# Tuning a nanobody against a ribbon-helix-helix protein

Target, a ribbon-helix-helix domain-containing protein from Rhodospirillales: MSTGPQISKRSIRLLGHPTSVSLEDAFWQALAEIAAAQGRTVTALIADIDRTRSGEKDKNLSSLLRVYALQWYQQQVSSMARTSFSPNSSSHSSNRS

Starting nanobody, numbered sequentially along the chain: QVQLQESGGGLVQAGGSLRLSCAASGSIGSIIALGWYRQAPGKLRELVAAITRLGIQNYADSVKGRFTISRDNAKNTVYLQMNSLKAEDTAVYYCNAREFSGYKITDYWGQGTQVTVSS

Co-folded model of the target and the binder:
């Protein structure tokens, strides 16, 4: 993380209601990367993550988003460790559902 | 398209150090991780270290405590500091950039740089 992270507040409409979300710019960028990887908007991603807290209503949404982003990146680097590549590959594309 | 330009390989005595660099350029907006793989003769290409935008790192067990990956986001450059080198670290080292977009993973590779550790 950079020293003195910038925090940006955004209003995100969840289930028809505006919800205020405050995150460091690096986490907003991370959510944008994750949403692009999943072929969807940041708002749709946040809505899905928000739905996962239905049994834990006192959890802060911004905290859930930070944890989600960190876990997502951890999963990505862990998957890189499990993958062996042929010696002659200059690029490798895979489709996964 | 992503282009990767590597530097820093060479011959070094056991116990010595080298620093590899790799600059990423082109359409890098969907690059979620940068890293280094290595390949010794007769072996598959294996992960050495990887790092993400948020600084989440992963290392092969064989290099933990000896190698350090870092990135300079302003230069889109990844570094591998290799200390306490051993003969078994001898390999071609490849820079990797992993793109993930629309559920599709694409890996880009540098040309490879030889690291040779003499005893």

Every structure and outcome here comes from a prediction model, and none was measured at the bench.

## Trial 1: A50M

A50M caused a large decrease in predicted affinity. The binder's Ala50, in CDR2, had rested against target Val77 and Met80, but with methionine the model could not place the nanobody reliably. The longer side chain probably needed more room than this hydrophobic spot offered.

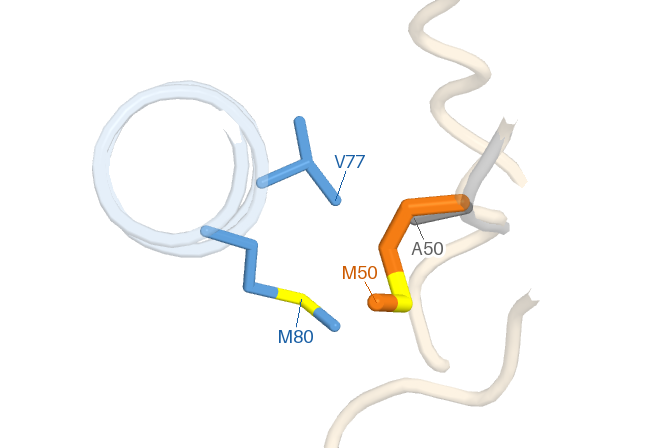
A50M overlaid on the earlier pose, with the old side chain in gray, the new one in orange and target Val77 and Met80 in blue. Each close-up shows one of several predicted models, with close polar atoms joined by dashes; the text follows the consensus of the predictions, so the two can differ.

## Trial 2: R53V/L54I/R98V

R53V/L54I/R98V came out far behind in the prediction, with no dependable binding geometry. In the binder's CDR2, Arg53 had formed a salt bridge with target Glu33, while Leu54 nestled among target Ala26, Phe27, Ala30, Ala69, Leu70 and Tyr73. Arg98 in CDR3 had hydrogen-bonded to target Ser79. Valine supports neither polar interaction and isoleucine is shaped differently from leucine, so any of the three could have contributed.

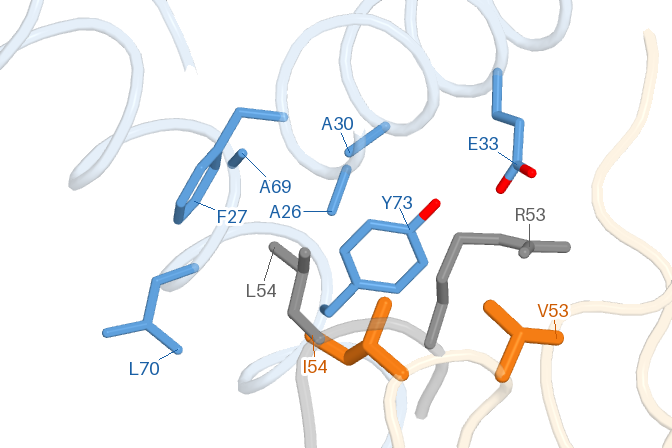
L54I and R53V with target Phe27, Glu33, Leu70 and Tyr73.

## Trial 3: A33V

The predicted effect of A33V was negative. Valine at this CDR1 position kept alanine's contact with target Met80 and reached Val77 too. Its neighbors shifted, however: binder Ile32 traded target Gln76 for Glu33 and Tyr73, binder Ala50 lost Met80, and binder Leu54 lost Ala69. The added bulk may have disturbed an already close fit.

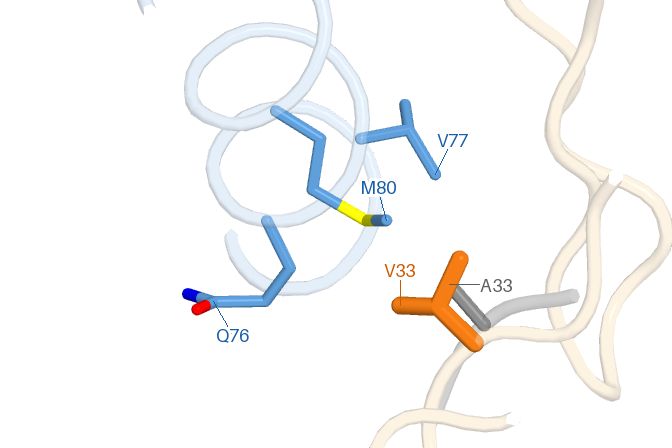
A33V with target Gln76, Val77 and Met80.

## Trial 4: T52S/L54E/S101F

With T52S/L54E/S101F, predicted affinity fell sharply and the complex became uncertain. Binder Thr52 had leaned against target Tyr73, and Ser101 in CDR3 had only grazed target Ala36 and Ala37. Putting a charged glutamate into Leu54's hydrophobic pocket was the likeliest problem, though it was not tested alone.

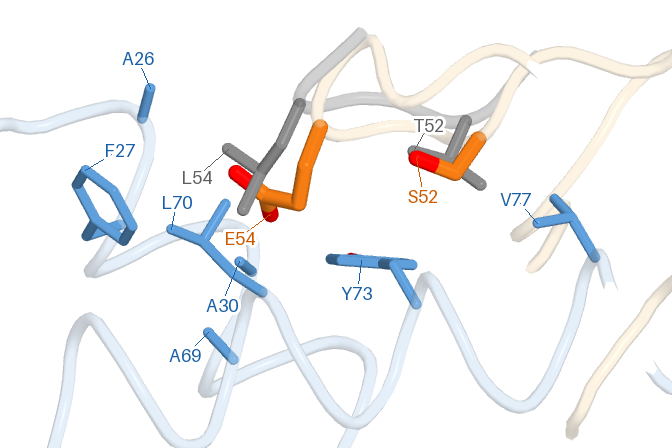
L54E and T52S overlaid on the earlier pose, near target Phe27, Leu70, Tyr73 and Val77.

## Trial 5: I31M/L54A/K104H

I31M/L54A/K104H had a strongly negative predicted effect and yielded no trustworthy pose. Binder Ile31 had merely brushed target Glu33, as Lys104 had target Ser94 and Asn95. Leu54 was far more engaged, so shrinking it to alanine plausibly left its pocket underfilled, although the other substitutions may have mattered too.

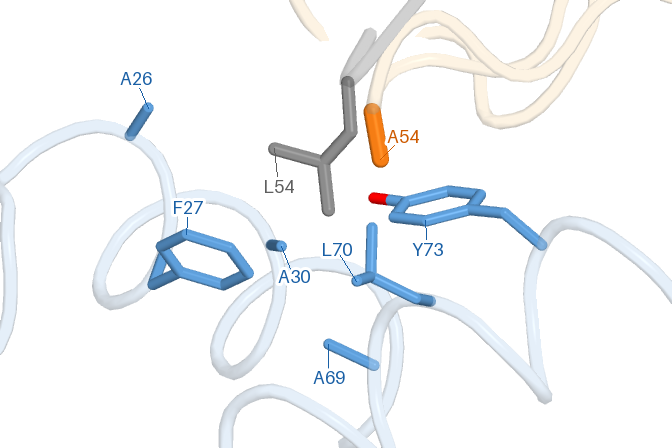
L54A overlaid on the earlier pose, among target Ala26, Phe27, Ala30, Ala69, Leu70 and Tyr73.

## Trial 6: S101R

S101R increased predicted affinity, and this variant became the parent sequence. Like the serine before it, the CDR3 arginine made only glancing contact with target Ala36 and Ala37. The contacts did not explain the gain.

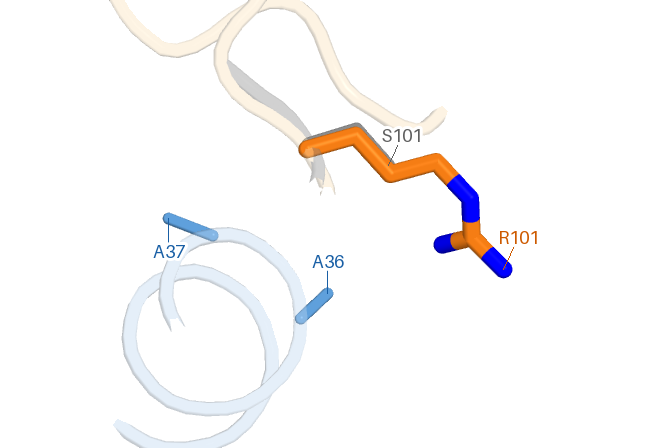
S101R beside target Ala36 and Ala37.

## Trial 7: R53G

R53G landed far behind the parent sequence in the prediction, and the model settled on no clear pose. Binder Arg53 had lain against target Gln29 and paired its positive charge with Glu33. Glycine can do neither, which may have mattered with the rest of the interface as it then stood.

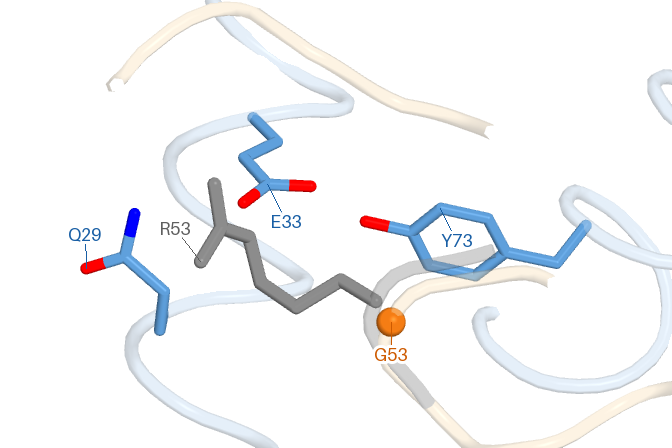
R53G with target Gln29, Glu33 and Tyr73.

## Trial 8: N58L

Predicted affinity decreased with N58L. The binder's Asn58, in CDR2, had both touched target Val77 and hydrogen-bonded to its backbone. Leucine kept the contact but has no polar group to make the bond, which probably accounted for the loss.

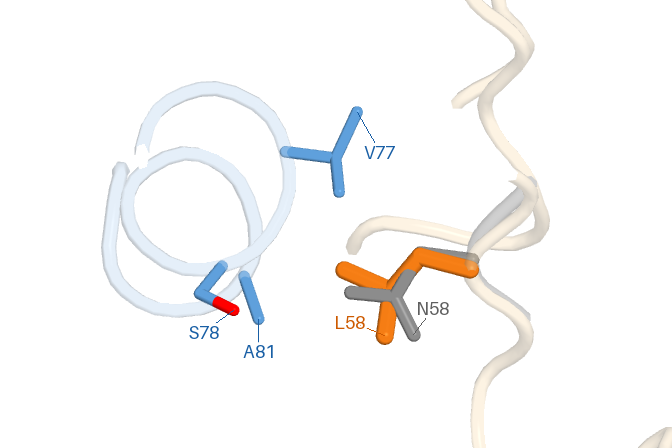
N58L near target Val77, Ser78 and Ala81.

## Trial 9: I56V/Y103G/D107H

I56V/Y103G/D107H came out ahead in the prediction, and all three substitutions were carried forward. In CDR2, the shorter Val56 gave up target Leu70 but kept Tyr73 and Gln74. In CDR3, Gly103 retained a backbone hydrogen bond to target Ala37 while losing tyrosine's contacts with Gln38 and Arg96. His107 settled against target Met80 and Phe85, where aspartate had only skimmed Phe85, Ser91 and His92.

Elsewhere, binder Arg53 gained contacts with target Ala30 and Tyr73 and kept its salt bridge despite looser packing with Glu33. Binder Arg98 gained a hydrogen bond to target Gln76. A ring may suit the nonpolar surface near position 107 better than a carboxylate does, but no substitution could be credited individually.

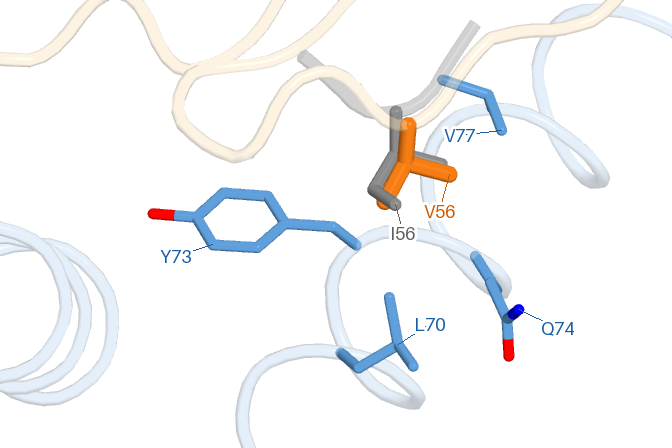
I56V with target Leu70, Tyr73, Gln74 and Val77.

## Trial 10: I31R/R53Q/R98K

A steep drop in predicted affinity followed I31R/R53Q/R98K, and the nanobody's placement became unreliable. Binder Ile31 had been marginal, at the edge of target Glu33. Glutamine at 53 removed the charge that paired with Glu33, and lysine at 98 shortened the side chain that had hydrogen-bonded to target Gln76. Their separate effects could not be untangled.

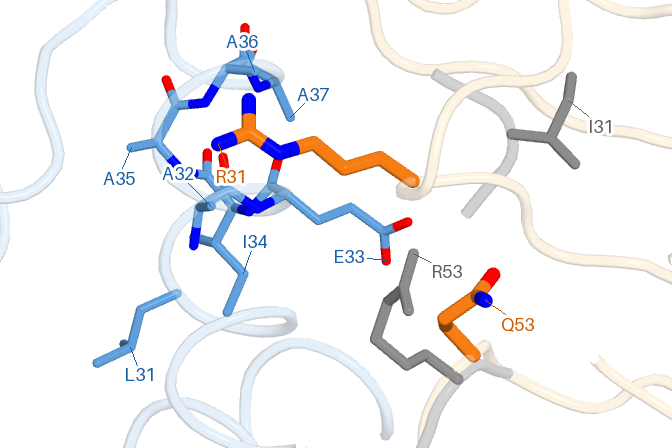
R53Q and I31R overlaid on the earlier pose, near target Ala32, Glu33, Ala36 and Ala37.

## Trial 11: R53G

R53G, now made in the updated parent sequence, left predicted affinity about the same and was not kept. The salt bridge to target Glu33 and the hydrogen bond to Gln29 disappeared, leaving only a faint touch on Tyr73. Binder Thr52 picked up target Val77, while binder Ala33 lost Met80.

The same substitution had been very costly in trial 7. The changes adopted in trial 9 apparently made the interface less dependent on Arg53, a reminder that a residue's value depends on the sequence around it.

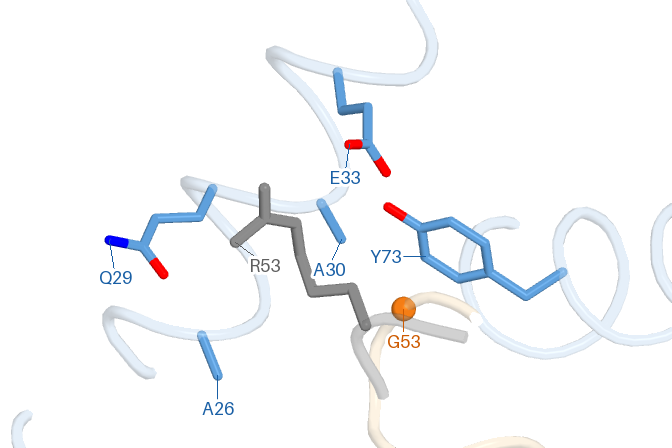
R53G with target Gln29, Ala30, Glu33 and Tyr73.

## Trial 12: G29S/R53G/R98L

G29S/R53G/R98L finished roughly level in the prediction, so the parent sequence stayed. Binder position 29, in CDR1, had no lasting target contact with either residue. Gly53 again gave up the salt bridge, and Leu98 lost the hydrogen bond to target Gln76 but stayed against Met80. Binder Thr52 gained target Val77, and Thr106 lost His92. Neither arginine appeared essential in this background.

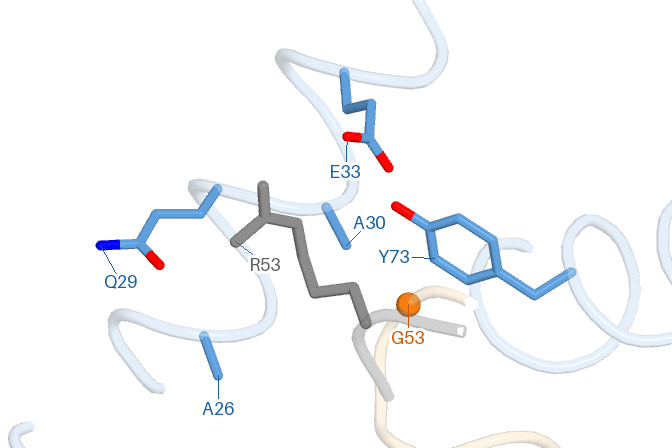
R53G near target Ala26, Gln29, Glu33 and Tyr73.

## Trial 13: I32V/G55D/G102A

The predicted effect of I32V/G55D/G102A was positive, making this the new parent sequence. Val32 in CDR1 held on to target Glu33 and Trp72 but no longer reached Gln76. Asp55 in CDR2, like the glycine it replaced, made no consistent target contact. Ala102 in CDR3 preserved the backbone hydrogen bonds to target Ala36 and Ala37, and binder Thr106 lost His92.

No new contact explained the improvement. Replacing flexible glycines might have steadied the loops, but that remained a guess.

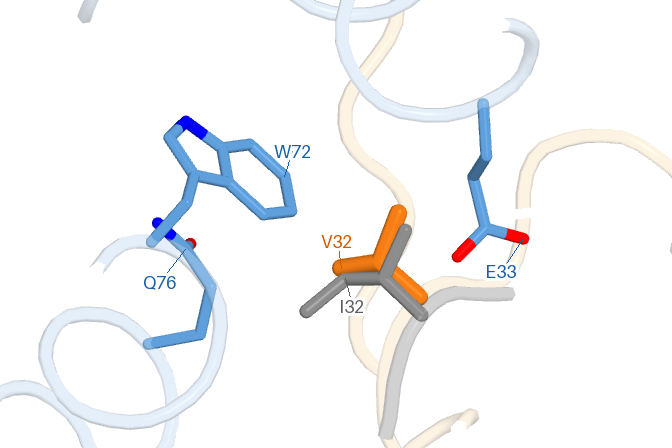
I32V with target Glu33, Trp72 and Gln76.

## Trial 14: I31N/R101E/G103T

I31N/R101E/G103T greatly decreased predicted affinity, leaving no convincing pose. Binder Ile31 and Arg101 had been only lightly engaged, whereas Gly103 had made backbone hydrogen bonds with target Ala37 and Arg96. A branched threonine may have strained that backbone, or the charge reversal at 101 may have been unwelcome.

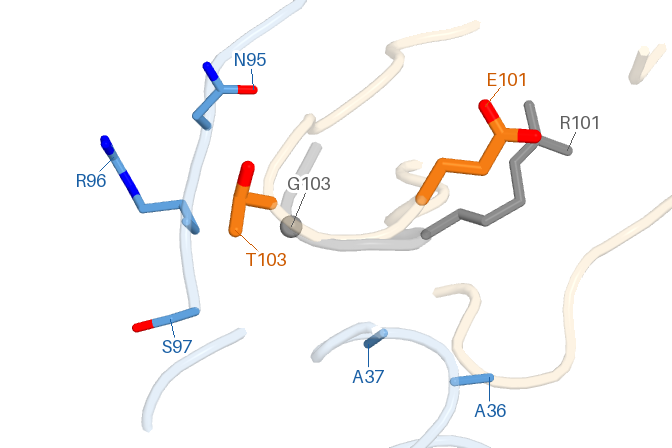
G103T and R101E overlaid on the earlier pose, near target Ala36, Ala37 and Arg96.

## Trial 15: L54I/I105H/T106K

L54I/I105H/T106K came out behind in the prediction. Ile54 retained only target Tyr73 from the pocket leucine had filled. In CDR3, His105 lost isoleucine's backbone hydrogen bonds to target Ser93 and Ser94 and its contact with Arg96, ending up loosely beside Gln76. Lys106 made firmer contact with target Ser91.

Other contacts were reshuffled, with binder Arg98 gaining a hydrogen bond to target Ser79 and Arg53 losing one to Gln29. The emptier pocket and the broken backbone pairing were both plausible causes.

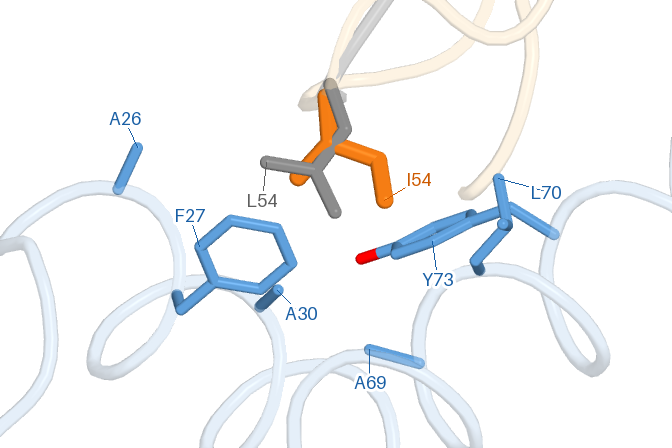
L54I among target Ala26, Phe27, Ala30, Ala69, Leu70 and Tyr73.

## Trial 16: V32N/A50T/R53I

For V32N/A50T/R53I, the predicted effect was strongly negative, and no pose could be trusted. Asparagine put a polar group where binder Val32 had met target Trp72, threonine enlarged position 50 beside target Val77 and Met80, and isoleucine removed Arg53's salt bridge. Crowding at 50 would fit with trial 1, but any of the three could have been responsible.

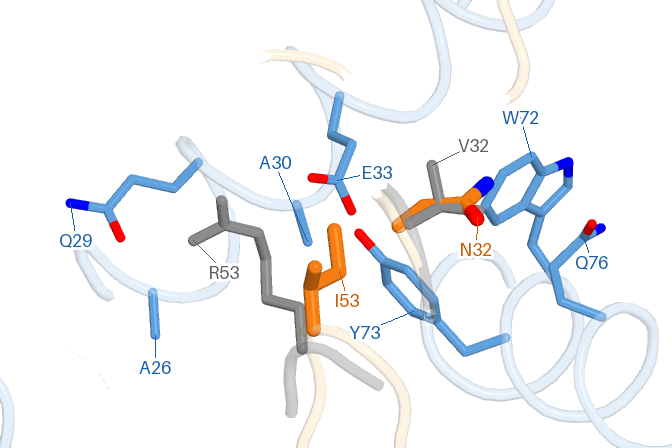
R53I and V32N overlaid on the earlier pose, near target Gln29, Glu33, Trp72 and Tyr73.

## Trial 17: R98L

R98L was essentially neutral for predicted affinity and was not adopted. Leucine lost the binder arginine's contact and hydrogen bond with target Gln76 but still touched Met80. As in trial 12, nonpolar contact with the methionine seemed sufficient.

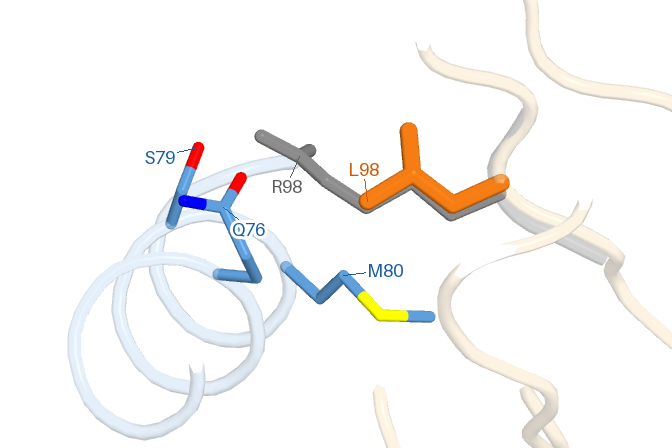
R98L with target Gln76, Ser79 and Met80.

## What this target wants from a binder

The best design came from trial 13 and carried I32V/G55D/I56V/S101R/G102A/Y103G/D107H. It finished far ahead of the start in the prediction, with a confidently modelled interface.

Final sequence: QVQLQESGGGLVQAGGSLRLSCAASGSIGSIVALGWYRQAPGKLRELVAAITRLDVQNYADSVKGRFTISRDNAKNTVYLQMNSLKAEDTAVYYCNAREFRAGKITHYWGQGTQVTVSS

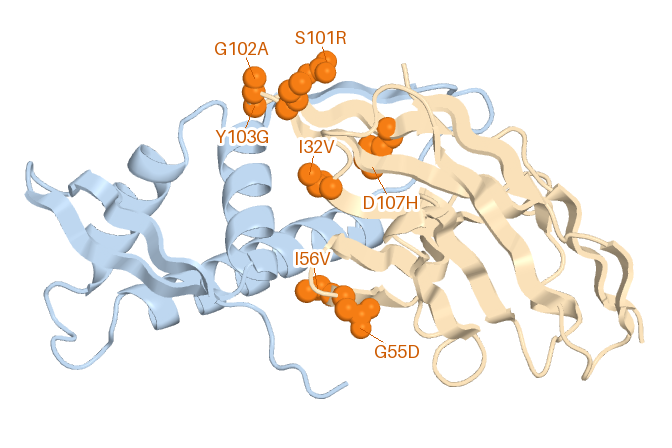
The final complex, with the target in pale blue, the binder in pale orange and side chains that differ from the start as orange spheres.

The predictions favor a closely fitted hydrophobic contact with the target's helices. Binder Leu54 filled the pocket around target Phe27, Leu70 and Tyr73, and every variant replacing it fell behind, though always alongside other substitutions. Near target Val77 and Met80, the predictions favor small alanines at binder positions 33 and 50, and a hydrogen-bonding asparagine at 58.

In CDR3, the favored design paired the backbone of Ala102 and Gly103 with target Ala36, Ala37 and Arg96, and that of Ile105 and His107 with target His92 to Ser94. Binder Phe100 lay against target Trp72, while His107 and framework Tyr37, Arg45 and Trp109 surrounded target Phe85, although Phe100 and the framework were never varied. Arginine was preferred to serine at binder position 101 for unclear reasons. Binder Arg53 and Arg98 made polar contacts, yet became replaceable once the surrounding sequence had improved.

The predictions argue against adding bulk at 33 or 50, removing the polar group at 58 and, more tentatively, shrinking, charging or reshaping Leu54 or disturbing the CDR3 backbone pairing.